Interviewer: What surface does the binder cover?

Designer: A largely helical patch on a DUF3368 domain-containing protein from Bacteroidota, where leucines, an isoleucine and a valine lie among charged and polar residues. An 84-residue minibinder lays its first two helices across it. All structures and binding effects here are computed, not measured.

Interviewer: The target sequence is: MHKTIISDTSCLIILSKIGELDLLEKLYKRVITTQEIADEFGEPLPEWLIIETVFDKLRQQILELQIDKGESSAIALALEIKDSTIILDDFKARKVALRLGLTIMGTIGIIIKAKLNGILPSIKPILNSIKSTNFRISPELELQALKQANEL

The starting binder is: SNKMLYLIIFLLVMPERSDRDDIEYLLRFLKAIRRGGSDEEVRRMYESMTPGQRELFDQMAEILGIDPDDESAFEKFVEVVRKA

Predicted structure:
Amino acid sequence: MHKTIISDTSCLIILSKIGELDLLEKLYKRVITTQEIADEFGEPLPEWLIIETVFDKLRQQILELQIDKGESSAIALALEIKDSTIILDDFKARKVALRLGLTIMGTIGIIIKAKLNGILPSIKPILNSIKSTNFRISPELELQALKQANEL
Amino acid sequence: SNKMLYLIIFLLVMPERSDRDDIEYLLRFLKAIRRGGSDEEVRRMYESMTPGQRELFDQMAEILGIDPDDESAFEKFVEVVRKA
Repeated sequence: MHKTIISDTSCLIILSKIGELDLLEKLYKRVITTQEIADEFGEPLPEWLIIETVFDKLRQQILELQIDKGESSAIALALEIKDSTIILDDFKARKVALRLGLTIMGTIGIIIKAKLNGILPSIKPILNSIKSTNFRISPELELQALKQANEL
Repeated sequence: SNKMLYLIIFLLVMPERSDRDDIEYLLRFLKAIRRGGSDEEVRRMYESMTPGQRELFDQMAEILGIDPDDESAFEKFVEVVRKA
């Protein structure tokens, strides 16, 4: 089990909207984000979600050449924290993070992990709740998620 | 295209080999190109490069497949970065 997860704006918004934000606390000992992401999220953070500061602002600014501000802050933070996992859903941000050697996960990956760890009995109701938001899950992603969660 | 990704990775891994002020200058140069800075502004930045900054520019040009000794290297570089 990874000790530290760095949350992204999309994951916070999605999990908050479906009432499952506490999955992060149940899965990880240390749940962190950046002030940039907290500002984009726009709601009070639970006490267990800690804001950490990126020390190397130059790295963050370099990332901003191609990556949105929130994601750039999260990637820059991940470069400073050993053995962290970063949650990223945007394709370009994921591609950059992988090229930098970072360990990544998507929001759907969090949900699968919660089921496989016995925190959720099934991901299917959770996926249905997400579909009722403005976030999109392709049929292919949904089938893969169900397969990985042993629910096909 | 992967071109901006390669430049981003290059700039992120250079701190031990290059002055941070030189890296910051090249970052400002790339920002000026990408946000649609005037050709005059971007050329002035290129012409004002110190030797250390020019060395970084030459390495970035090579990453993009541009011969830094080509008389048109600057124009080719700007065109590639604007399209990336």

The first trial makes I9V, L11V and L12N in binder helix 1. I9 touches target R99 and L100, L11 touches I62, and L12 meets R59, I62, L63 and L100. Would the variant lose grip?

Designer: Yes, its predicted grip loosens greatly, and no reliable pose emerges. Shrinking two hydrophobic side chains and making another polar probably strips away too much packing.

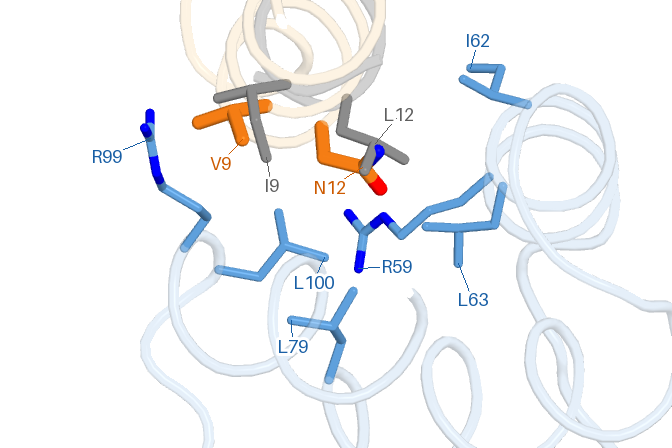
L12N and I9V, with old side chains gray, new ones orange, and target residues including I62 and L100 blue. In every panel, a dashed line is a polar contact in that particular model; only those that persist from model to model count as bonds in the text.

Interviewer: Next come P15L, L27V and M49F. Only L27, in helix 2, has steady contacts, with target Q61, I62 and L65. Would this variant be preferred?

Designer: Yes, it is predicted to bind better and becomes the current lead. V27 keeps Q61 and I62, loop residue F49 makes no lasting contact, and L15 in helix 1 reaches target L58 and R59. That added hydrophobic coverage may explain the gain.

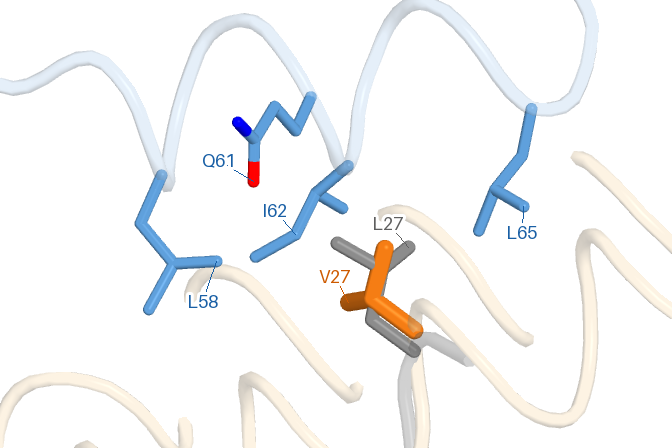
L27V beside target Q61, I62 and L65.

Interviewer: Binder I8 rests on target I62 and L65, E16 grazes R59, and I23 meets L58. Do I8A, E16L and I23V make it stick better?

Designer: No, modelled binding is far worse. A8 and V23 only skim the target, L16 loses contact, and binder R34 loses its hydrogen bond to the target L65 backbone. The smaller side chains probably leave the interface underfilled.

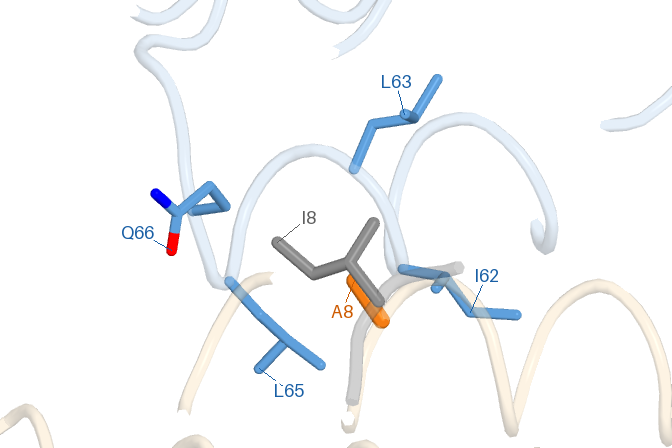
I8A beside target I62 and L65.

Interviewer: Binder Y6 brushes target R99, L12 sits against R59, I62 and L100, and V80 in helix 5 has no steady partner. Should I worry about Y6N, L12Y and V80S?

Designer: No, predicted binding hardly changes, so the current lead stays. Y12 adds target L63 and L79 and hydrogen-bonds to the R59 backbone. The site seems to have room for a ring.

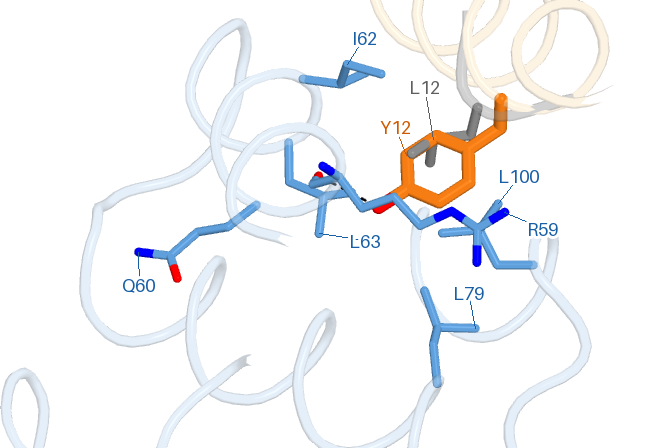
L12Y among target R59, L63, L79 and L100.

Interviewer: Now L5I, L11E and L12M. These leucines touch target V96, I62, and the site between R59 and L100, respectively. Stronger or weaker?

Designer: Much weaker in the prediction, with no dependable pose. I suspect the cost of burying glutamate's charge against target I62, though the mutations aren't separated.

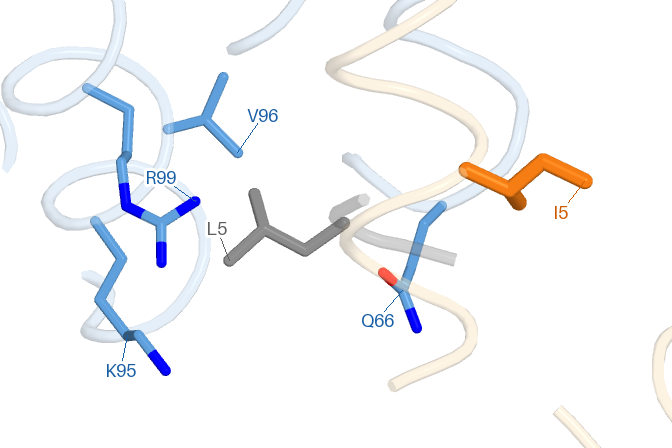
L5I laid onto the earlier design's pose, near target K95 and V96.

Interviewer: Binder I8 contacts target I62 and L65, I9 contacts R99 and L100, and R34 hydrogen-bonds to the L65 backbone. Are I8V, I9M and R34K a downgrade?

Designer: No, a predicted upgrade, and all three enter the current lead. V8 adds target L63, M9 keeps the same partners, and K34 gives up the hydrogen bond, while binder K31 settles against L65. The hydrophobic surfaces may fit more closely, but no single mutation can take the credit.

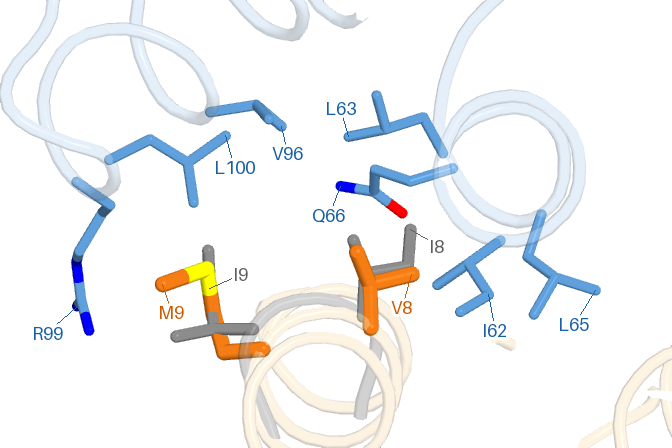
I8V and I9M facing target I62, L63, R99 and L100.

Interviewer: Binder L5 lies on target K95 and V96, Y6 grazes R99, and V27 meets Q61. Would L5F, Y6F and V27A loosen the grip?

Designer: No, the computed grip stays about the same. F5 adds target R99, but F6 and A27 contribute little contact, and binder K31 loses its salt bridge to target E64. Gains and losses may cancel.

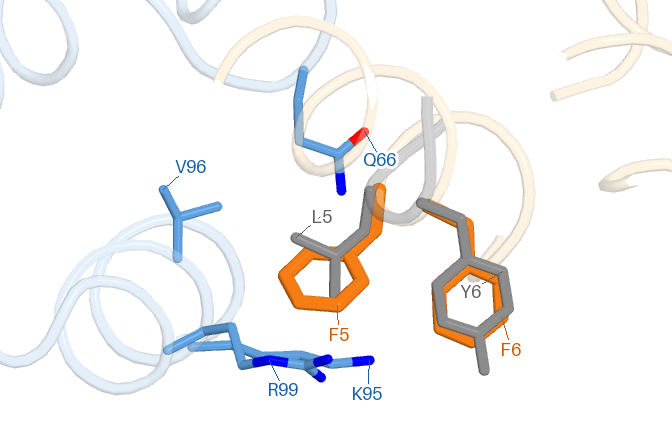
L5F and Y6F near target K95, V96 and R99.

Interviewer: Take S1D, E16K and I23V. S1, at the binder's tip, has no steady contact, E16 brushes target R59, and I23 covers L58 and I62. Is this preferable to the current lead?

Designer: No, neither is expected to bind better. D1 and K16 find no lasting partner. V23 makes only light contact, but binder V27 picks up I62, perhaps compensating.

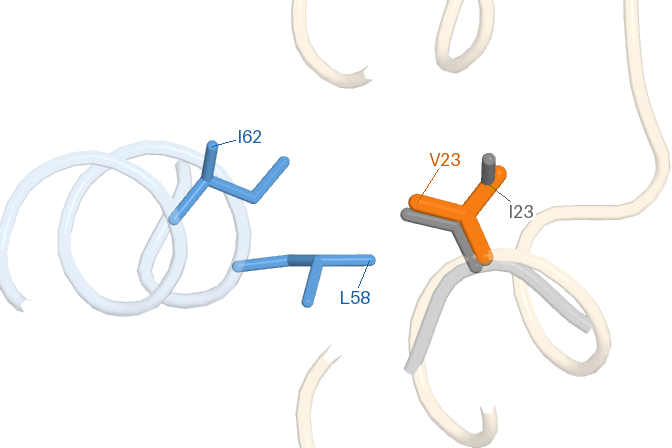
I23V beside target L58 and I62.

Interviewer: What about S1F, L5W and I23F? Again S1 is free, L5 meets target K95 and V96, and I23 meets L58 and I62. Does binding improve?

Designer: No, it is predicted to fall sharply. W5 adds target Q66 and R99, F1 grazes R99, and F23 keeps its partners. However, binder N2 loses its hydrogen bond to target K95, and V8 leaves I62 and L63. The rings may prop helix 1 out of place.

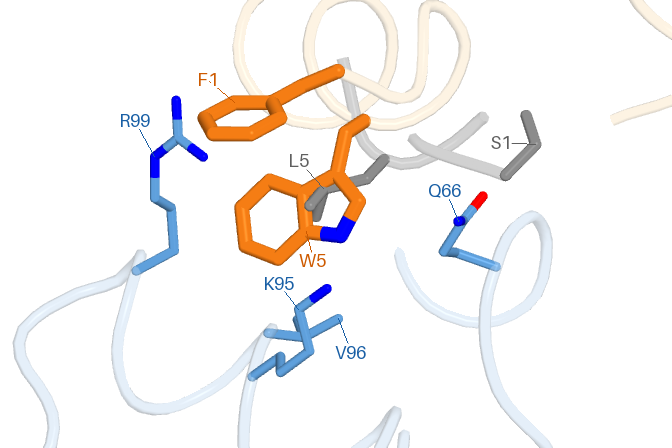
L5W and S1F near target Q66, K95 and R99.

Interviewer: Binder N2 hydrogen-bonds to target K95, Y6 skims R99, and L12 touches R59, I62 and L100. Might N2D, Y6W and L12W wreck binding?

Designer: No, they seem to leave modelled binding alone. D2 forms a salt bridge with K95, W6 has no steady contact, and W12 trades I62 for target L63 and L79. Position 12 again appears to accommodate an aromatic.

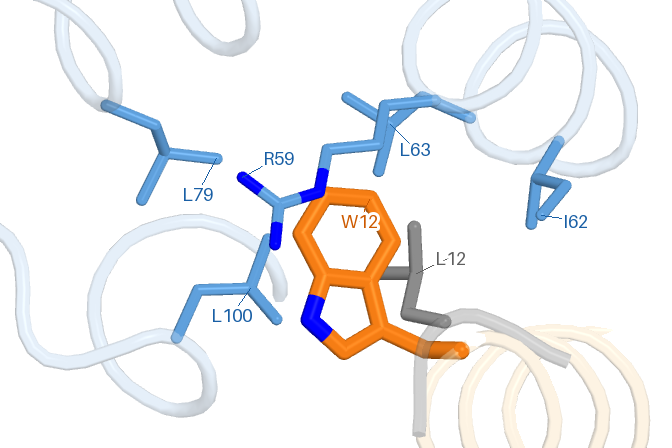
L12W among target R59, L63, L79 and L100.

Interviewer: Next are L15Y, R20F and I23M. All three old residues touch target L58. L15 also meets R59 and I62, I23 meets I62, and R20 forms a salt bridge with D56. Stronger or weaker?

Designer: Neither, it is predicted to be about on par. F20 and M23 stay on L58. The salt bridge goes, but Y15 hydrogen-bonds to D56, which may make up for it.

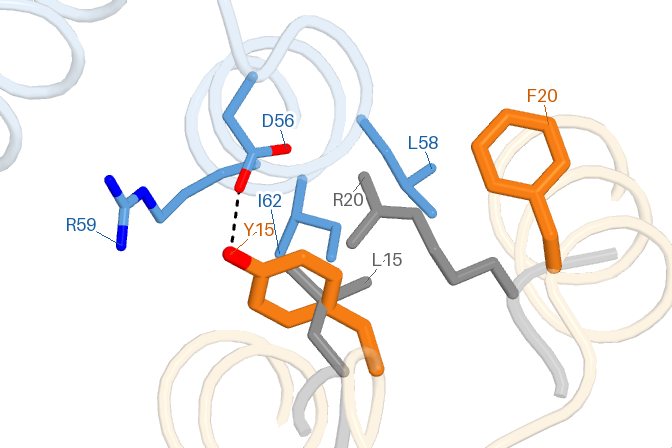
L15Y and R20F around target D56, L58 and R59.

Interviewer: Binder L11 rests on target I62, R20 on D56 and L58, and L30 on L65. Should L11V, R20F and L30Y count as a downgrade?

Designer: Yes, a large predicted one, without a trustworthy pose. R20F is tolerated in the previous trial, so suspicion falls on the shorter V11 or bulkier Y30, although here there is no Y15 to serve D56.

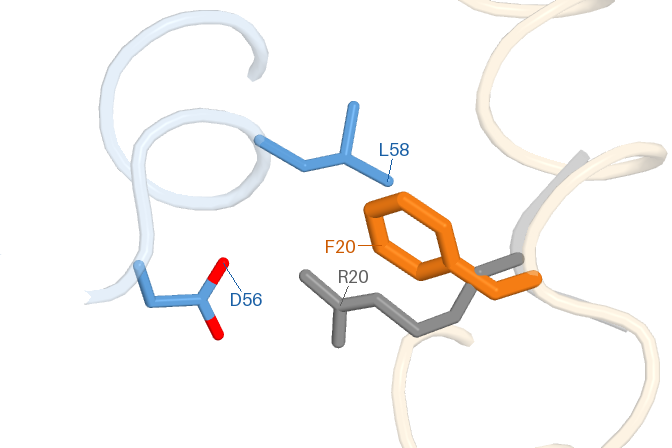
R20F laid onto the earlier design's pose, near target D56 and L58.

Interviewer: Now L5F, L11M and I23A. L5 contacts target K95 and V96, L11 contacts I62, and I23 spans L58 and I62. Would the grip slip?

Designer: Yes, the modelled grip loosens. F5 adds target R99 and M11 holds I62, but A23 loses contact, and binder V8 and K31 come off target L65. Alanine may be too short to support helix 2.

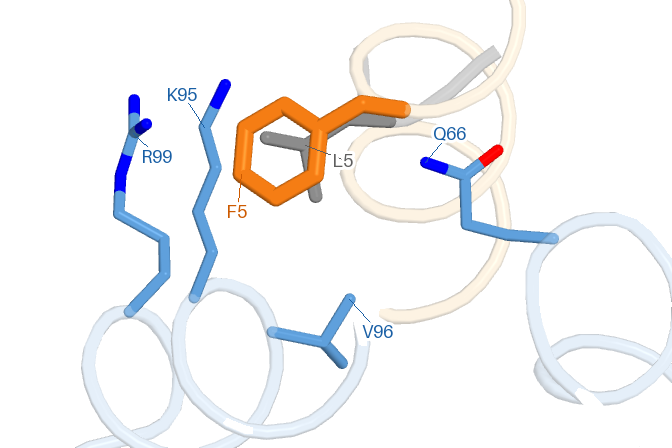
L5F beside target K95, V96 and R99.

Interviewer: With binder L5 on target K95 and V96, L12 on R59, I62 and L100, and I23 on L58 and I62, would L5V, L12K and I23L be preferred?

Designer: No, the current lead is predicted to bind far better. V5 and K12 make only glancing contacts, L23 keeps just L58, and binder N2 loses its hydrogen bond. Lysine's charge probably suits the hydrophobic site poorly.

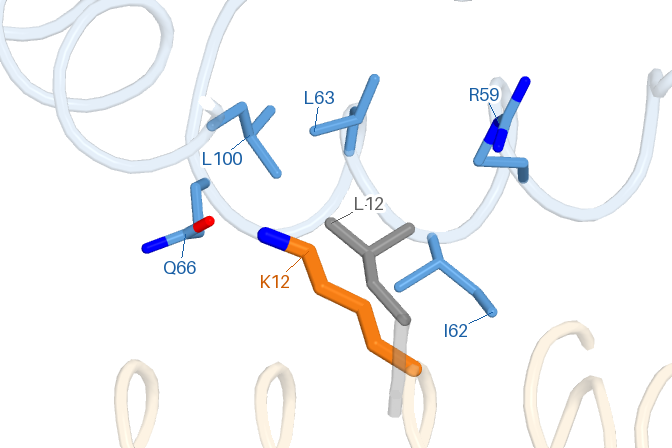
L12K among target I62, L63, Q66 and L100.

Interviewer: Consider L12Q, L15F and R20Q. Both leucines touch target R59 and I62, with L12 reaching L100 and L15 reaching L58, while R20 pairs with D56. Does this stick better?

Designer: No, computed binding is much worse, even though Q12 hydrogen-bonds to R59. F15 trades I62 for D56, and Q20 lacks the salt bridge. The new hydrogen bonds probably cannot repay burying a polar amide and losing those contacts.

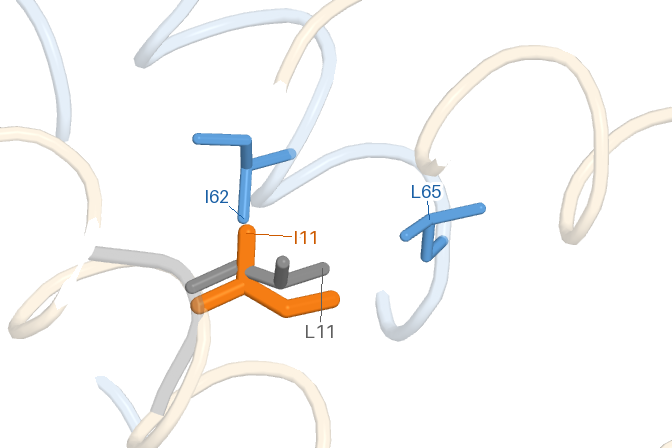
L11I beside target I62 and L65.

Interviewer: Ahead of that trial in the series, and from the same current lead, come L11I, E24D and K31G. L11 touches target I62, E24 touches L58, and K31 meets E64 and L65. Should these worry me?

Designer: No, predicted binding holds steady. I11 and D24 keep their partners, while G31 loses the salt bridge and only grazes L65. Isoleucine seems to preserve the needed bulk, and the bridge looks dispensable.

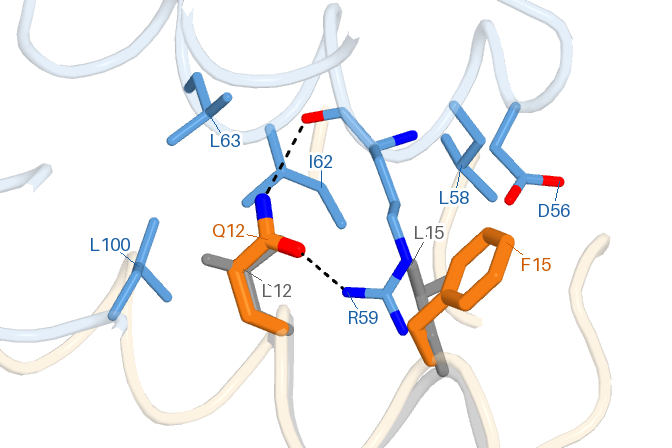
L12Q and L15F around target L58, R59, I62 and L100.

Interviewer: Binder M9 lies on target R99 and L100, L12 on R59, I62 and L100, and loop residue D69 has no steady contact. Do M9I, L12Y and D69K make it stronger or weaker?

Designer: Neither, by prediction. I9 keeps both partners, Y12 swaps I62 for target L79, and K69 stays unengaged. Both interface mutations probably preserve enough hydrophobic packing.

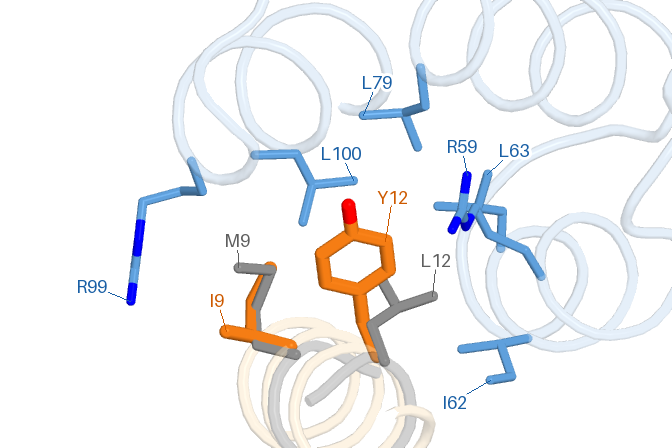
L12Y and M9I near target R59, L79, R99 and L100.

Interviewer: Binder Y6 brushes target R99, V8 sits on I62, L63 and L65, and R20 engages D56 and L58. Are Y6D, V8F and R20L a downgrade?

Designer: Yes, a steep one in predicted binding. D6 gains a salt bridge to R99, but L20 loses the one to D56. F8 shifts to L65 and Q66, and binder M4 loses both of those target residues, suggesting that the ring crowds the interface.

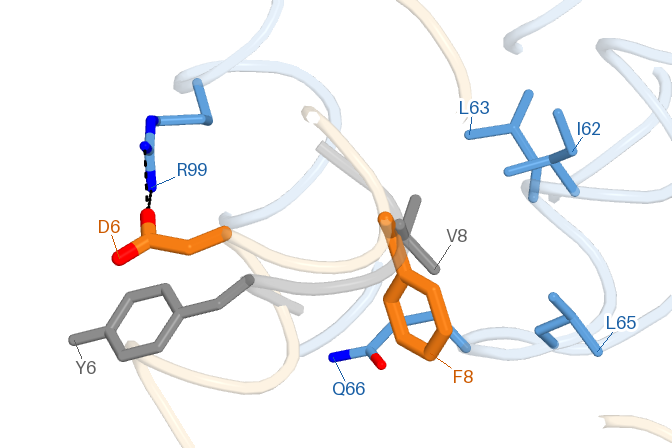
V8F and Y6D near target I62, L65, Q66 and R99.

Interviewer: Which design comes out best?

Designer: The one carrying I8V, I9M, P15L, L27V, R34K and M49F. It is predicted to bind far better than the start, with a confidently modelled interface. Its sequence is: SNKMLYLVMFLLVMLERSDRDDIEYLVRFLKAIKRGGSDEEVRRMYESFTPGQRELFDQMAEILGIDPDDESAFEKFVEVVRKA

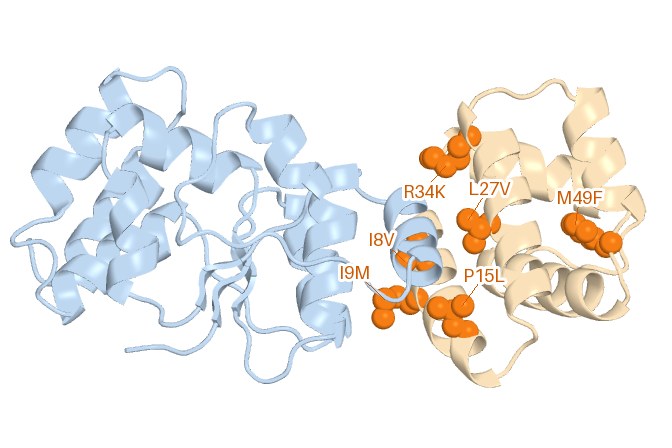
The final complex, with the target pale blue, the binder pale orange, and side chains that differ from the start as orange spheres.

Interviewer: So what does this target want from a binder?

Designer: The predictions favor well-fitted hydrophobic side chains over target L58, I62, L65 and L100, though grouped mutations make each preference an inference. On binder helix 1, that means valine or isoleucine at 8, methionine or isoleucine at 9, leucine or isoleucine at 11, and leucine at 5, 12 and 15. Phenylalanine is tolerated at 5, tyrosine at 12 or 15, and tryptophan at 12. On helix 2, they favor aliphatic residues at 23, 27 and 30. Around the rim, binder N2, R20 and K31 pair with target K95, D56 and E64, although extra polar contacts bring no clear gain. They disfavor lysine or small polar amides at 12, valine or glutamate at 11, alanine or phenylalanine at 8, and loading positions 1, 5 and 23 with rings together.